The starting design was a helical minibinder of 81 residues, modelled against an HTH-type transcriptional regulator from Corynebacterium vitaeruminis.

Target: MMETQTTPTNRHPNPATVTDSPLPAAFSFNEQDEALPLQDLLGLFHALDSQIRIHIIDLLSQRDHYVFELVEILGSSQPLVSQHLRVLKNSGLIDSSRVGRQVTYRLAQPEVLPLIATARNILRSINEQRKEV

Starting design: SDEDEDEEEARENRRLLRELMRKAKKLRKKVRNDPNKLAIAEEILRELDKLEKAEDANSDDYSAELSYLWYLYFKLKKQVQ

A model of the two together, with the target as the first chain:
Amino acid sequence: MMETQTTPTNRHPNPATVTDSPLPAAFSFNEQDEALPLQDLLGLFHALDSQIRIHIIDLLSQRDHYVFELVEILGSSQPLVSQHLRVLKNSGLIDSSRVGRQVTYRLAQPEVLPLIATARNILRSINEQRKEV
Amino acid sequence: SDEDEDEEEARENRRLLRELMRKAKKLRKKVRNDPNKLAIAEEILRELDKLEKAEDANSDDYSAELSYLWYLYFKLKKQVQ
């Protein structure tokens, strides 16, 4: 009996948007991974769910910044910028140091950059799939 | 330990706050005849007064705001010569 579950499907990603590299090992929820609870993963994504915080990450990917530089570049108030810096620091993505009377921030986890890039590739694939449907 | 590092950070921030308070008061006196510069010095002092009353001198928010107020002070002082 031939299974006709074959939908000729436009659901496949457009080949032009899929990398030729081997896919990384599949993520799976593993109850044995007690060091990486799901809530911490959700906290990481929460930290990224902000246009200003993505901008801060981009700035810090280029070099360390003093607080005053971030305030001036972002065009936001110091209390608002500090609130965003706190969210990023509590997530572990950035860190701070005292330099004399000033505080600098640095990108503590540069692997967040390929994470964001991968998220953009996923969005591109979703958008290409929607065009084909 | 984390408790010792927090205490040291709070102590350093209180020291830096007191130092900036003294310096900003002197600068306010120097600029009292320039309304624009006086307004900046008064803002620095208002924000320092708020920080002095804050309960958590070892917090990232405290350190970041104090750092920004030091930046404003030096920026103003450079204009006064």
């Amino acid at each position: 009996m031939m299974e006709t579950q074959t939908t000729p499907t436009n659901r496949h990603p457009n080949p032009a948007t899929v990398t030729d590299s081997p896919l990384p090992a599949a993520f799976s929820f593993n109850e044995q991974d007690e060091a990486l609870p799901l809530q911490d993963l959700l906290g990481l994504f929460h930290a990224l769910d902000s246009q200003i915080r993505i901008h801060i990450i981009d700035l810090l990917s280029q070099r360390d910044h003093y607080v005053f530089e971030l305030v001036e570049i972002l065009g936001s108030s110091q209390p608002l910028v500090s609130q965003h810096l706190r969210v990023l620091k509590n997530s572990g993505l950035i860190d701070s140091s005292r330099v004399g009377r000033q505080v600098t921030y640095r990108l503590a986890q540069p692997e967040v950059l390929p994470l964001i890039a991968t998220a953009r590739n996923i969005l591109r694939s979703i958008n290409e799939q929607r065009k084909e449907v | 330990s984390d408790e010792d590092e927090d205490e040291e950070e709070a102590r350093e921030n209180r020291r830096l706050l007191r130092e900036l308070m003294r310096k900003a008061k002197k600068l306010r006196k120097k600029v009292r005849n320039d309304p624009n510069k006086l307004a900046i010095a008064e803002e620095i002092l208002r924000e320092l007064d708020k920080l002095e009353k804050a309960e958590d001198a070892n917090s990232d928010d405290y350190s970041a705001e104090l750092s920004y107020l030091w930046y404003l002070y030096f920026k103003l002082k450079k204009q006064v010569q």

The binder's third helix supplied most of the interface. At one end, its Asp60 and Asp61 paired with the target's Lys89 and Arg86. Further along, its Ser67 hydrogen-bonded to a target strand, and its Tyr68 and Tyr71 lay against target Phe68. The first helix added acidic and polar side chains facing target Arg98 and Arg101. All structures and changes in binding described here come from computation, not experiment.

## Design 1

The first design carried Glu19→Gln/Tyr71→Pro. Binder Glu19 had formed a salt bridge with target Arg101, while Tyr71 had touched target Phe68 and hydrogen-bonded to Glu72. The pair ranked far worse than the start, and no reliable binding arrangement emerged. Proline probably disrupted the third helix as well as removing the ring, although the lost charge at position 19 may also have mattered.

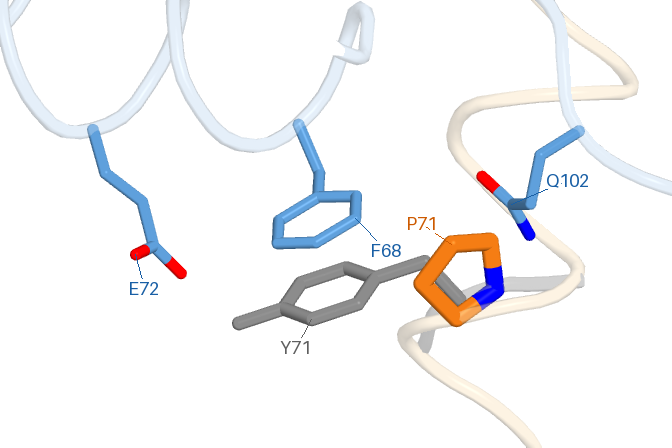
Tyr71→Pro laid onto the earlier pose near target Phe68, Glu72 and Gln102, with the old side chain gray, the new one orange and target residues blue. These views use one predicted model apiece and draw its polar contacts as dashes; the discussion ignores those that don't recur across predictions.

## Design 2

Met21→Ile/Glu65→Leu changed a methionine with no lasting target contact and a glutamate that rested against target Gln78. This design scored above the start and became the current lead. Ile21 made no steady contact either, Leu65 still met Gln78, and binder Asp61 gained a hydrogen bond to target Ser82. Leucine may suit this spot because it packs without burying a charge, but neither substitution was tested alone.

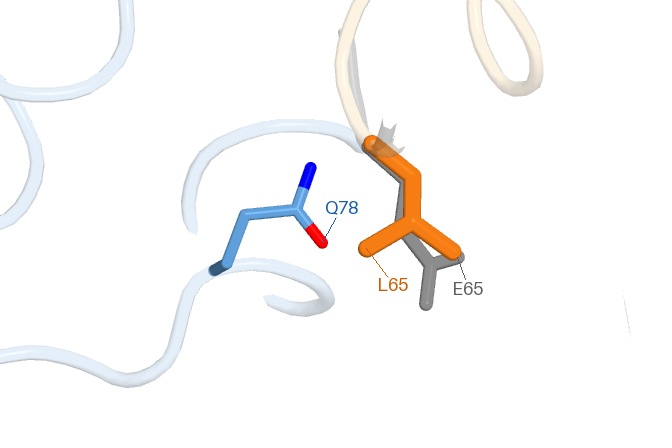
Glu65→Leu beside target Gln78.

## Design 3

Glu19→Asn/Tyr71→Asn replaced the binder's salt bridge partner for target Arg101 and the ring that met target Phe68 and Glu72. Predicted affinity fell sharply from that of the current lead, and the binder could not be placed with confidence. Asparagine is short, neutral and a poor helix former, so it plausibly served neither role.

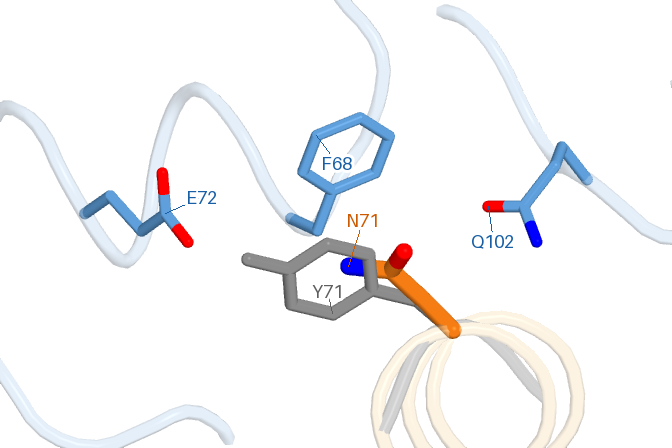
Tyr71→Asn on the earlier pose, with target Phe68, Glu72 and Gln102.

## Design 4

Leu16→Trp enlarged a first-helix residue that had only grazed target Arg98 and Arg101. The substitution was predicted to be deleterious. Tryptophan settled against the target loop at Gly100 and Arg101, but binder Glu19 lost its salt bridge to Arg101. The added packing apparently did not repay that loss.

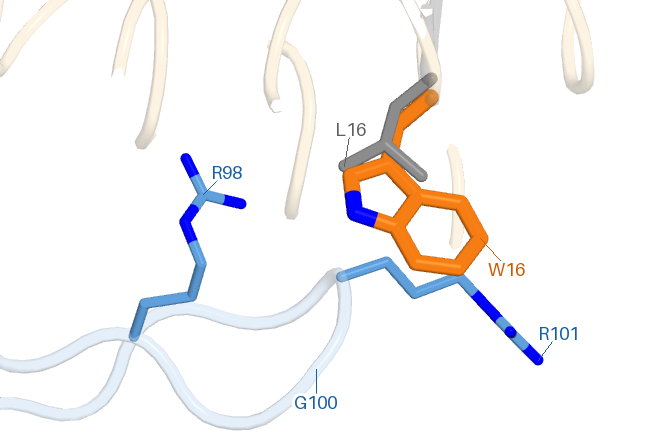
Leu16→Trp with target Arg98, Gly100 and Arg101.

## Design 5

Ile21→Met/Leu65→Val restored the original residue at a position without steady contacts and shortened the side chain lying against target Gln78. It ranked worse than the current lead. Val65 still reached Gln78, and binder Leu16 now leaned on target Arg98, but the hydrogen bond from binder Asp61 to target Ser82 disappeared. Valine's low helix propensity or the return of methionine could be responsible.

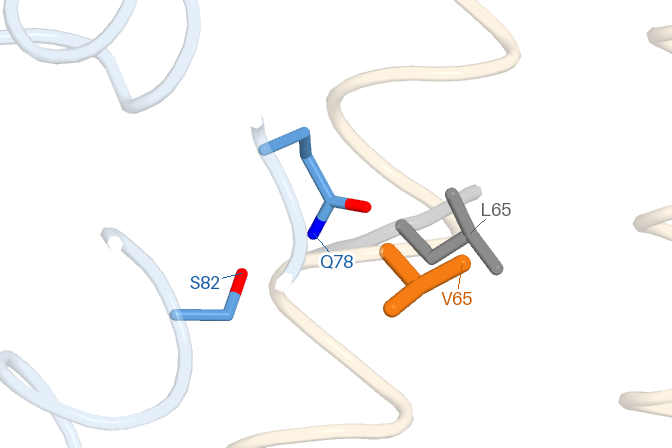
Leu65→Val near target Gln78 and Ser82.

## Design 6

In Asp60→Glu/Ala64→Ser, the old aspartate had formed a salt bridge with target Lys89, and the alanine had lightly brushed target Val67, Gln78, Ser82 and Tyr105. The design scored far below the current lead and gave no trustworthy pose. A longer acid may have misaligned the charge pair, or the hydroxyl may have lacked a partner, but there were no contacts to confirm either idea.

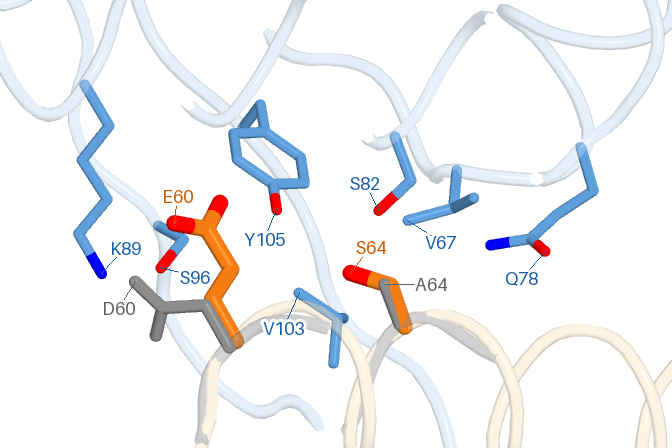
Asp60→Glu/Ala64→Ser on the earlier pose, with target residues including Val67, Ser82, Lys89 and Tyr105.

## Design 7

Asp60→Trp/Tyr68→Trp replaced the acid paired with target Lys89 and the tyrosine nestled against target Phe68, Val71 and Gln78. Together they were predicted to destabilize the complex. Trp68 kept the same neighbours, while Trp60 spread across target Ser82, Leu85, Arg86, Lys89 and Tyr105. The salt bridge was gone, however, and binder Asp61 and Leu65 lost their links to Ser82 and Gln78. Covering more surface seems to have been a poor trade for these interactions.

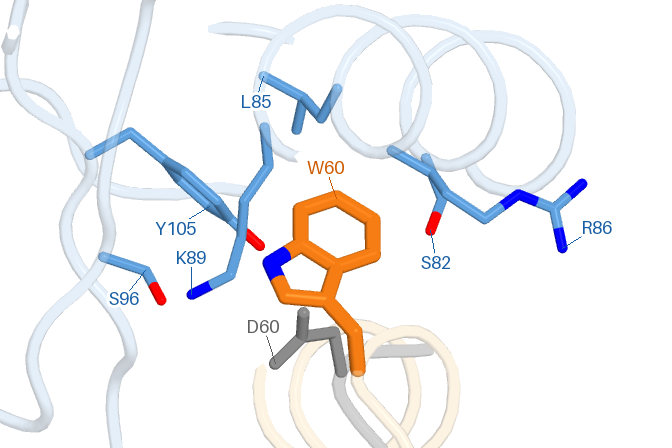
Asp60→Trp with target residues including Leu85, Arg86, Lys89 and Tyr105.

## Design 8

Glu19→Leu changed only the glutamate that paired with target Arg101. It ranked far worse than the current lead, leaving the binder's placement uncertain. The acid probably helped hold the first helix to the target loop, which suggests that Designs 1 and 3 cannot be blamed on position 71 alone.

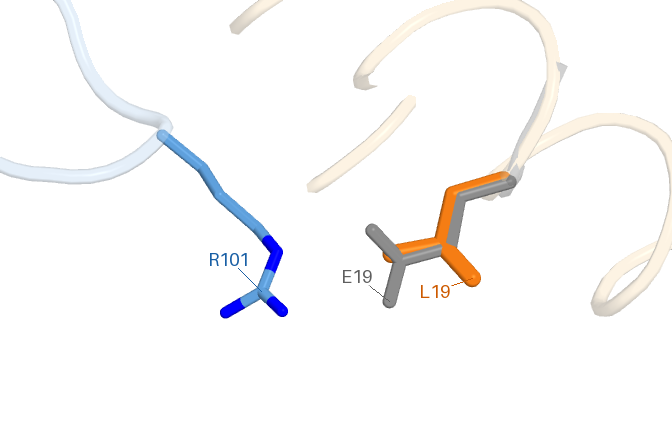
Glu19→Leu on the earlier pose beside target Arg101.

## Design 9

Ala64→Asp put an acid where a methyl group had just reached target Val67, Gln78, Ser82 and Tyr105. Predicted affinity rose greatly, and this design became the current lead. Asp64 fitted against Val67, Ser82 and Tyr105, hydrogen-bonded to the latter two and formed a salt bridge with target Arg86. Alanine had apparently left a polar site unused, where two hydroxyls and a positive charge could complement a carboxylate.

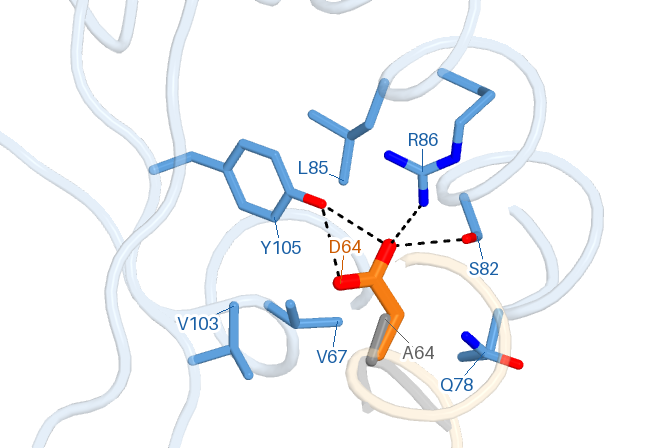
Ala64→Asp among target residues including Val67, Ser82, Arg86 and Tyr105.

## Design 10

Asp61→Ser altered a nearby binder acid, which had a hydrogen bond to target Ser82 and a salt bridge to Arg86. The substitution was predicted to be strongly deleterious, and no convincing complex was obtained. Losing charge beside Arg86 may have been costly in this sequence, though one substitution could not show that the position always needs an acid.

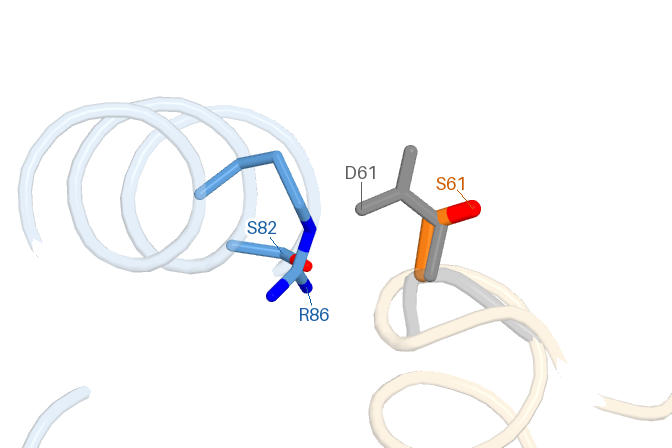
Asp61→Ser on the earlier pose, with target Ser82 and Arg86.

## Design 11

Asp2→Pro changed a residue at the binder's amino terminus that had no steady contact with the target. It was predicted to be neutral and was not kept. Proline made no lasting contact either, and was probably tolerated because the start of a helix does not need its backbone amide hydrogen.

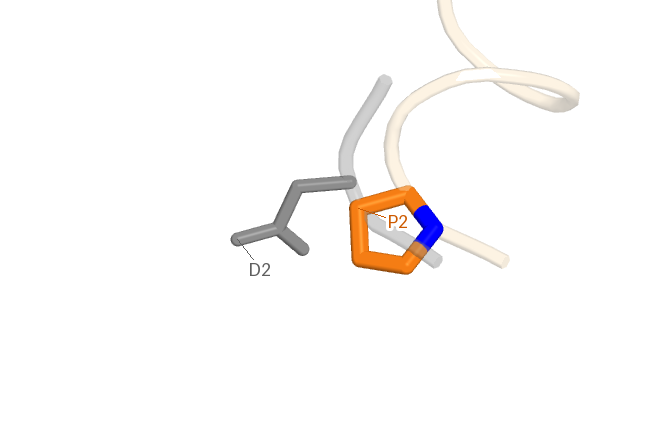
Asp2→Pro, with no target residue near enough to draw.

## Design 12

Asp61→Arg/Ser67→Lys exchanged the acid facing target Ser82 and Arg86, along with the serine that hydrogen-bonded to target Gln102 and the backbone of Val103. The result scored far below the current lead and had no dependable pose. Arginine may have repelled Arg86, and lysine may have been too long to fit against the strand.

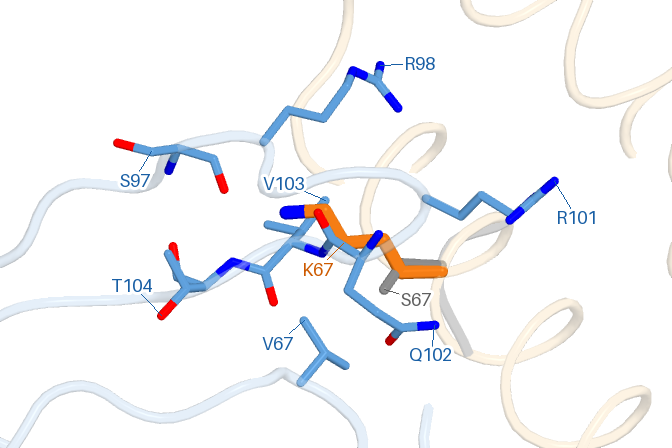
Ser67→Lys on the earlier pose, with target residues including Arg98, Arg101, Gln102 and Val103.

## Design 13

Ser63→Phe introduced a ring where serine had made only glancing contact with target Arg98 and Val103. Predicted affinity dropped steeply, and the binding mode was unresolved. Crowding is a likely cause, since a lightly contacting residue does not necessarily have room to grow.

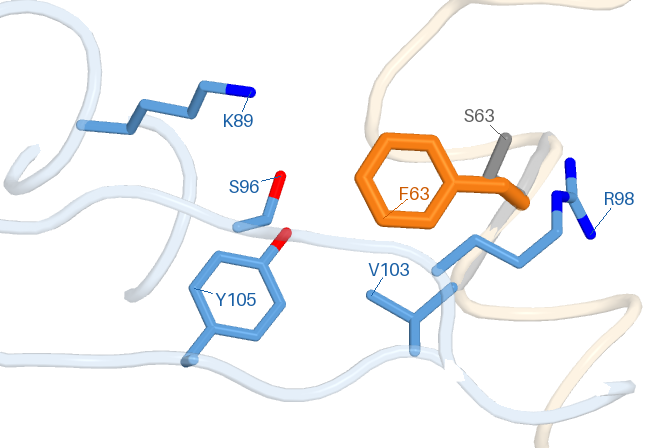
Ser63→Phe on the earlier pose, with target residues including Arg98, Val103 and Tyr105.

## Design 14

Leu65→Ala trimmed the side chain resting on target Gln78. The design ranked about level with the current lead, which kept its leucine. Alanine scarcely reached Gln78, and binder Asp61 lost its hydrogen bond to target Ser82, so neither contact appeared essential at this stage. Alanine and leucine both favor helices more than valine does, which may matter more here than size.

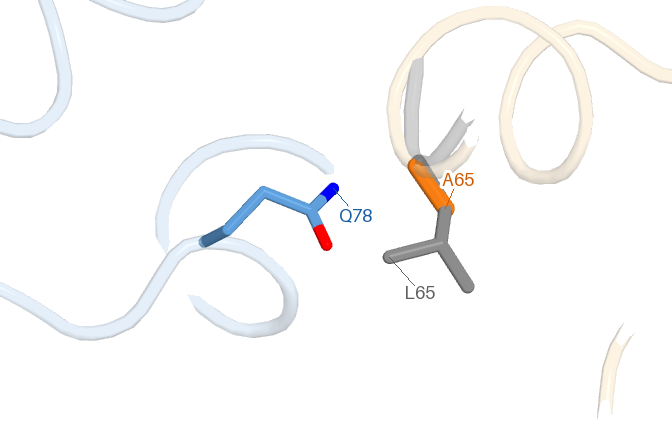
Leu65→Ala beside target Gln78.

## Design 15

Glu12→Asn shortened and neutralized a first-helix residue that had lain against target Arg98. It ranked far worse, with no reliable placement on the target. Although Glu12 had shown no salt bridge, its reach, its charge near the arginine and its preference for helices could all have contributed.

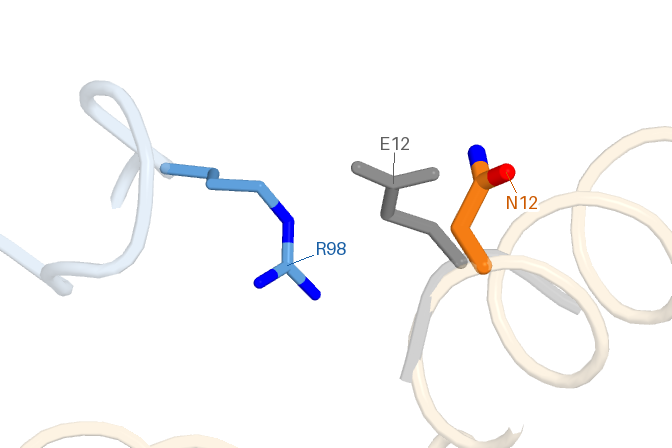
Glu12→Asn on the earlier pose beside target Arg98.

## Design 16

Asp61→Thr/Phe74→Asp removed the acid bonded to target Ser82 and Arg86, and added one where phenylalanine had leaned on target Arg101. The combination was predicted to stabilize the complex and became the current lead. Thr61 only skimmed Ser82 and Arg86, while Asp74 formed a salt bridge with Arg101. Given how serine fared at position 61, the new bridge is a tempting explanation, perhaps with binder Asp64 satisfying Arg86, but the two substitutions were never separated.

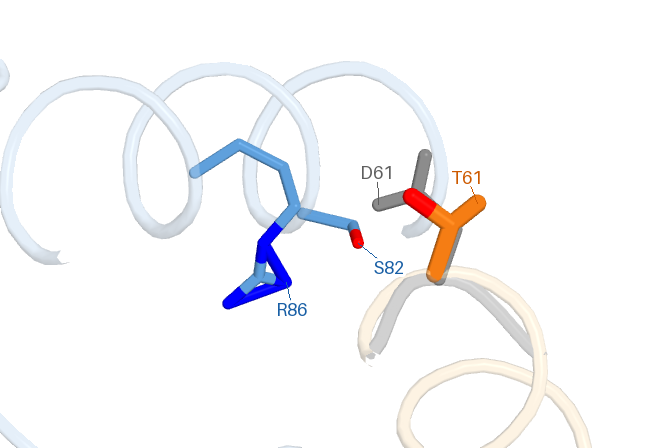
Asp61→Thr with target Ser82 and Arg86.

## Design 17

Glu12→Tyr/Trp70→Ser replaced the side chains lying against target Arg98 and Arg101, respectively. It scored below the current lead. Tyr12 retained the Arg98 contact and hydrogen-bonded to the backbone of target Gly100, while Ser70 hydrogen-bonded to Arg101. These bonds, which must compete with water, may have been worth less than the lost charge and the broad face of tryptophan.

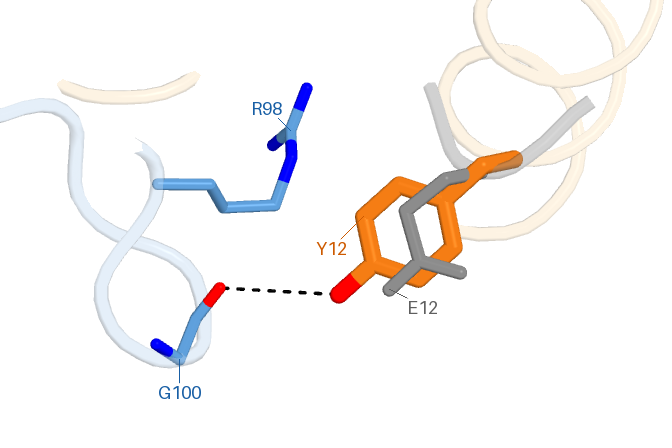
Glu12→Tyr with target Arg98 and Gly100.

## Design 18

Asp60→Phe changed a binder residue that by now formed salt bridges with both target Arg86 and Lys89. It was predicted to destabilize the complex severely. The ring touched both residues but could not pair with their charges, and binder Asp64 also lost its bridge to Arg86. The two aspartates therefore seem to have worked as a network.

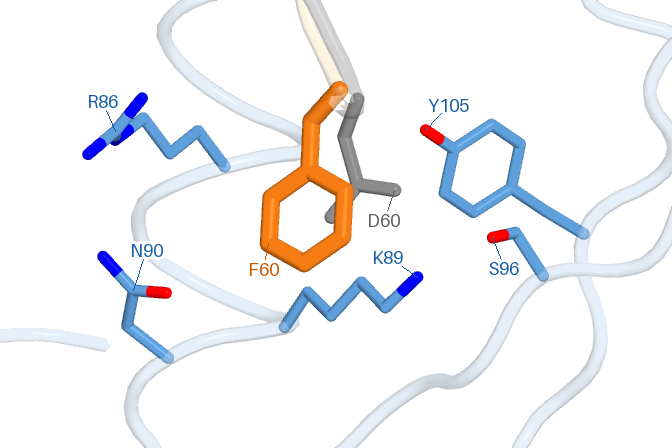
Asp60→Phe with target residues including Arg86, Lys89 and Tyr105.

## Design 19

Ser1→Asn/Asp64→Thr altered a terminal residue with no steady contact and the aspartate that engaged target Val67, Ser82, Arg86 and Tyr105. The design ranked far worse than the current lead. Asn1 found no partner, and Thr64 kept only the Val67 contact. Binder Asp60 also let go of Arg86, and binder Leu16 of target Arg101. Loss of the carboxylate at position 64 is the likelier cause, though it was not isolated.

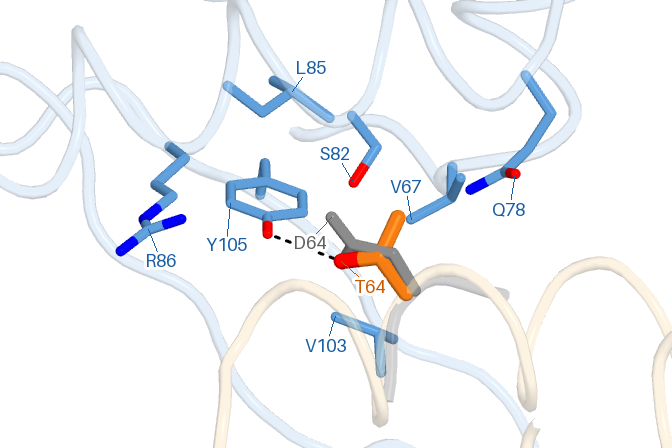
Asp64→Thr among target residues including Val67, Ser82, Arg86 and Tyr105.

## The final design and what the predictions favor

The best design overall was Design 16, which carried Met21→Ile/Asp61→Thr/Ala64→Asp/Glu65→Leu/Phe74→Asp. It ranked far better than the start, and its interface was predicted with confidence.

Final design: SDEDEDEEEARENRRLLRELIRKAKKLRKKVRNDPNKLAIAEEILRELDKLEKAEDANSDTYSDLLSYLWYLYDKLKKQVQ

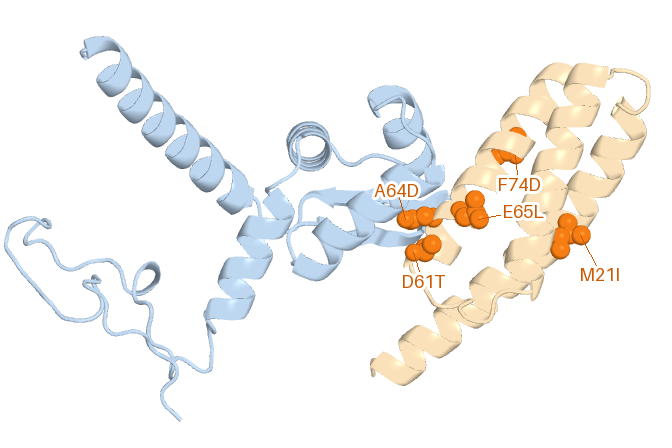
The final complex, with the target pale blue, the binder pale orange and side chains that differ from the start as orange spheres.

The predictions favor a binder that meets this target's basic residues with well-placed acids. The clearest case is binder Asp64, whose carboxylate joined target Ser82, Tyr105 and Arg86, supported by binder Asp60 against Arg86 and Lys89. Target Arg98 was held by the binder's Glu9, Glu12, Asn13 and Leu16, and target Arg101 by its Leu16, Trp70 and Asp74. Binder Glu19 mattered earlier and seems worth retaining, although its salt bridge was absent from the final interface.

Along the rest of the third helix, the favored pattern is a small Ser67 bonded to the target strand, with aromatic Tyr68 and Tyr71 around target Phe68, though these positions were only changed alongside others. Position 65 accepted leucine or alanine, and position 61 gave up its acid successfully only as threonine accompanied by Asp74.

The predictions disfavor large aromatic residues at binder positions 16, 60 and 63, and removal of the acids at 12, 19, 60 and 64. Less directly, they argue against proline within the contact helix and added positive charge facing the target's arginines. Extra contacts were generally not rewarded when they came at the price of a salt bridge.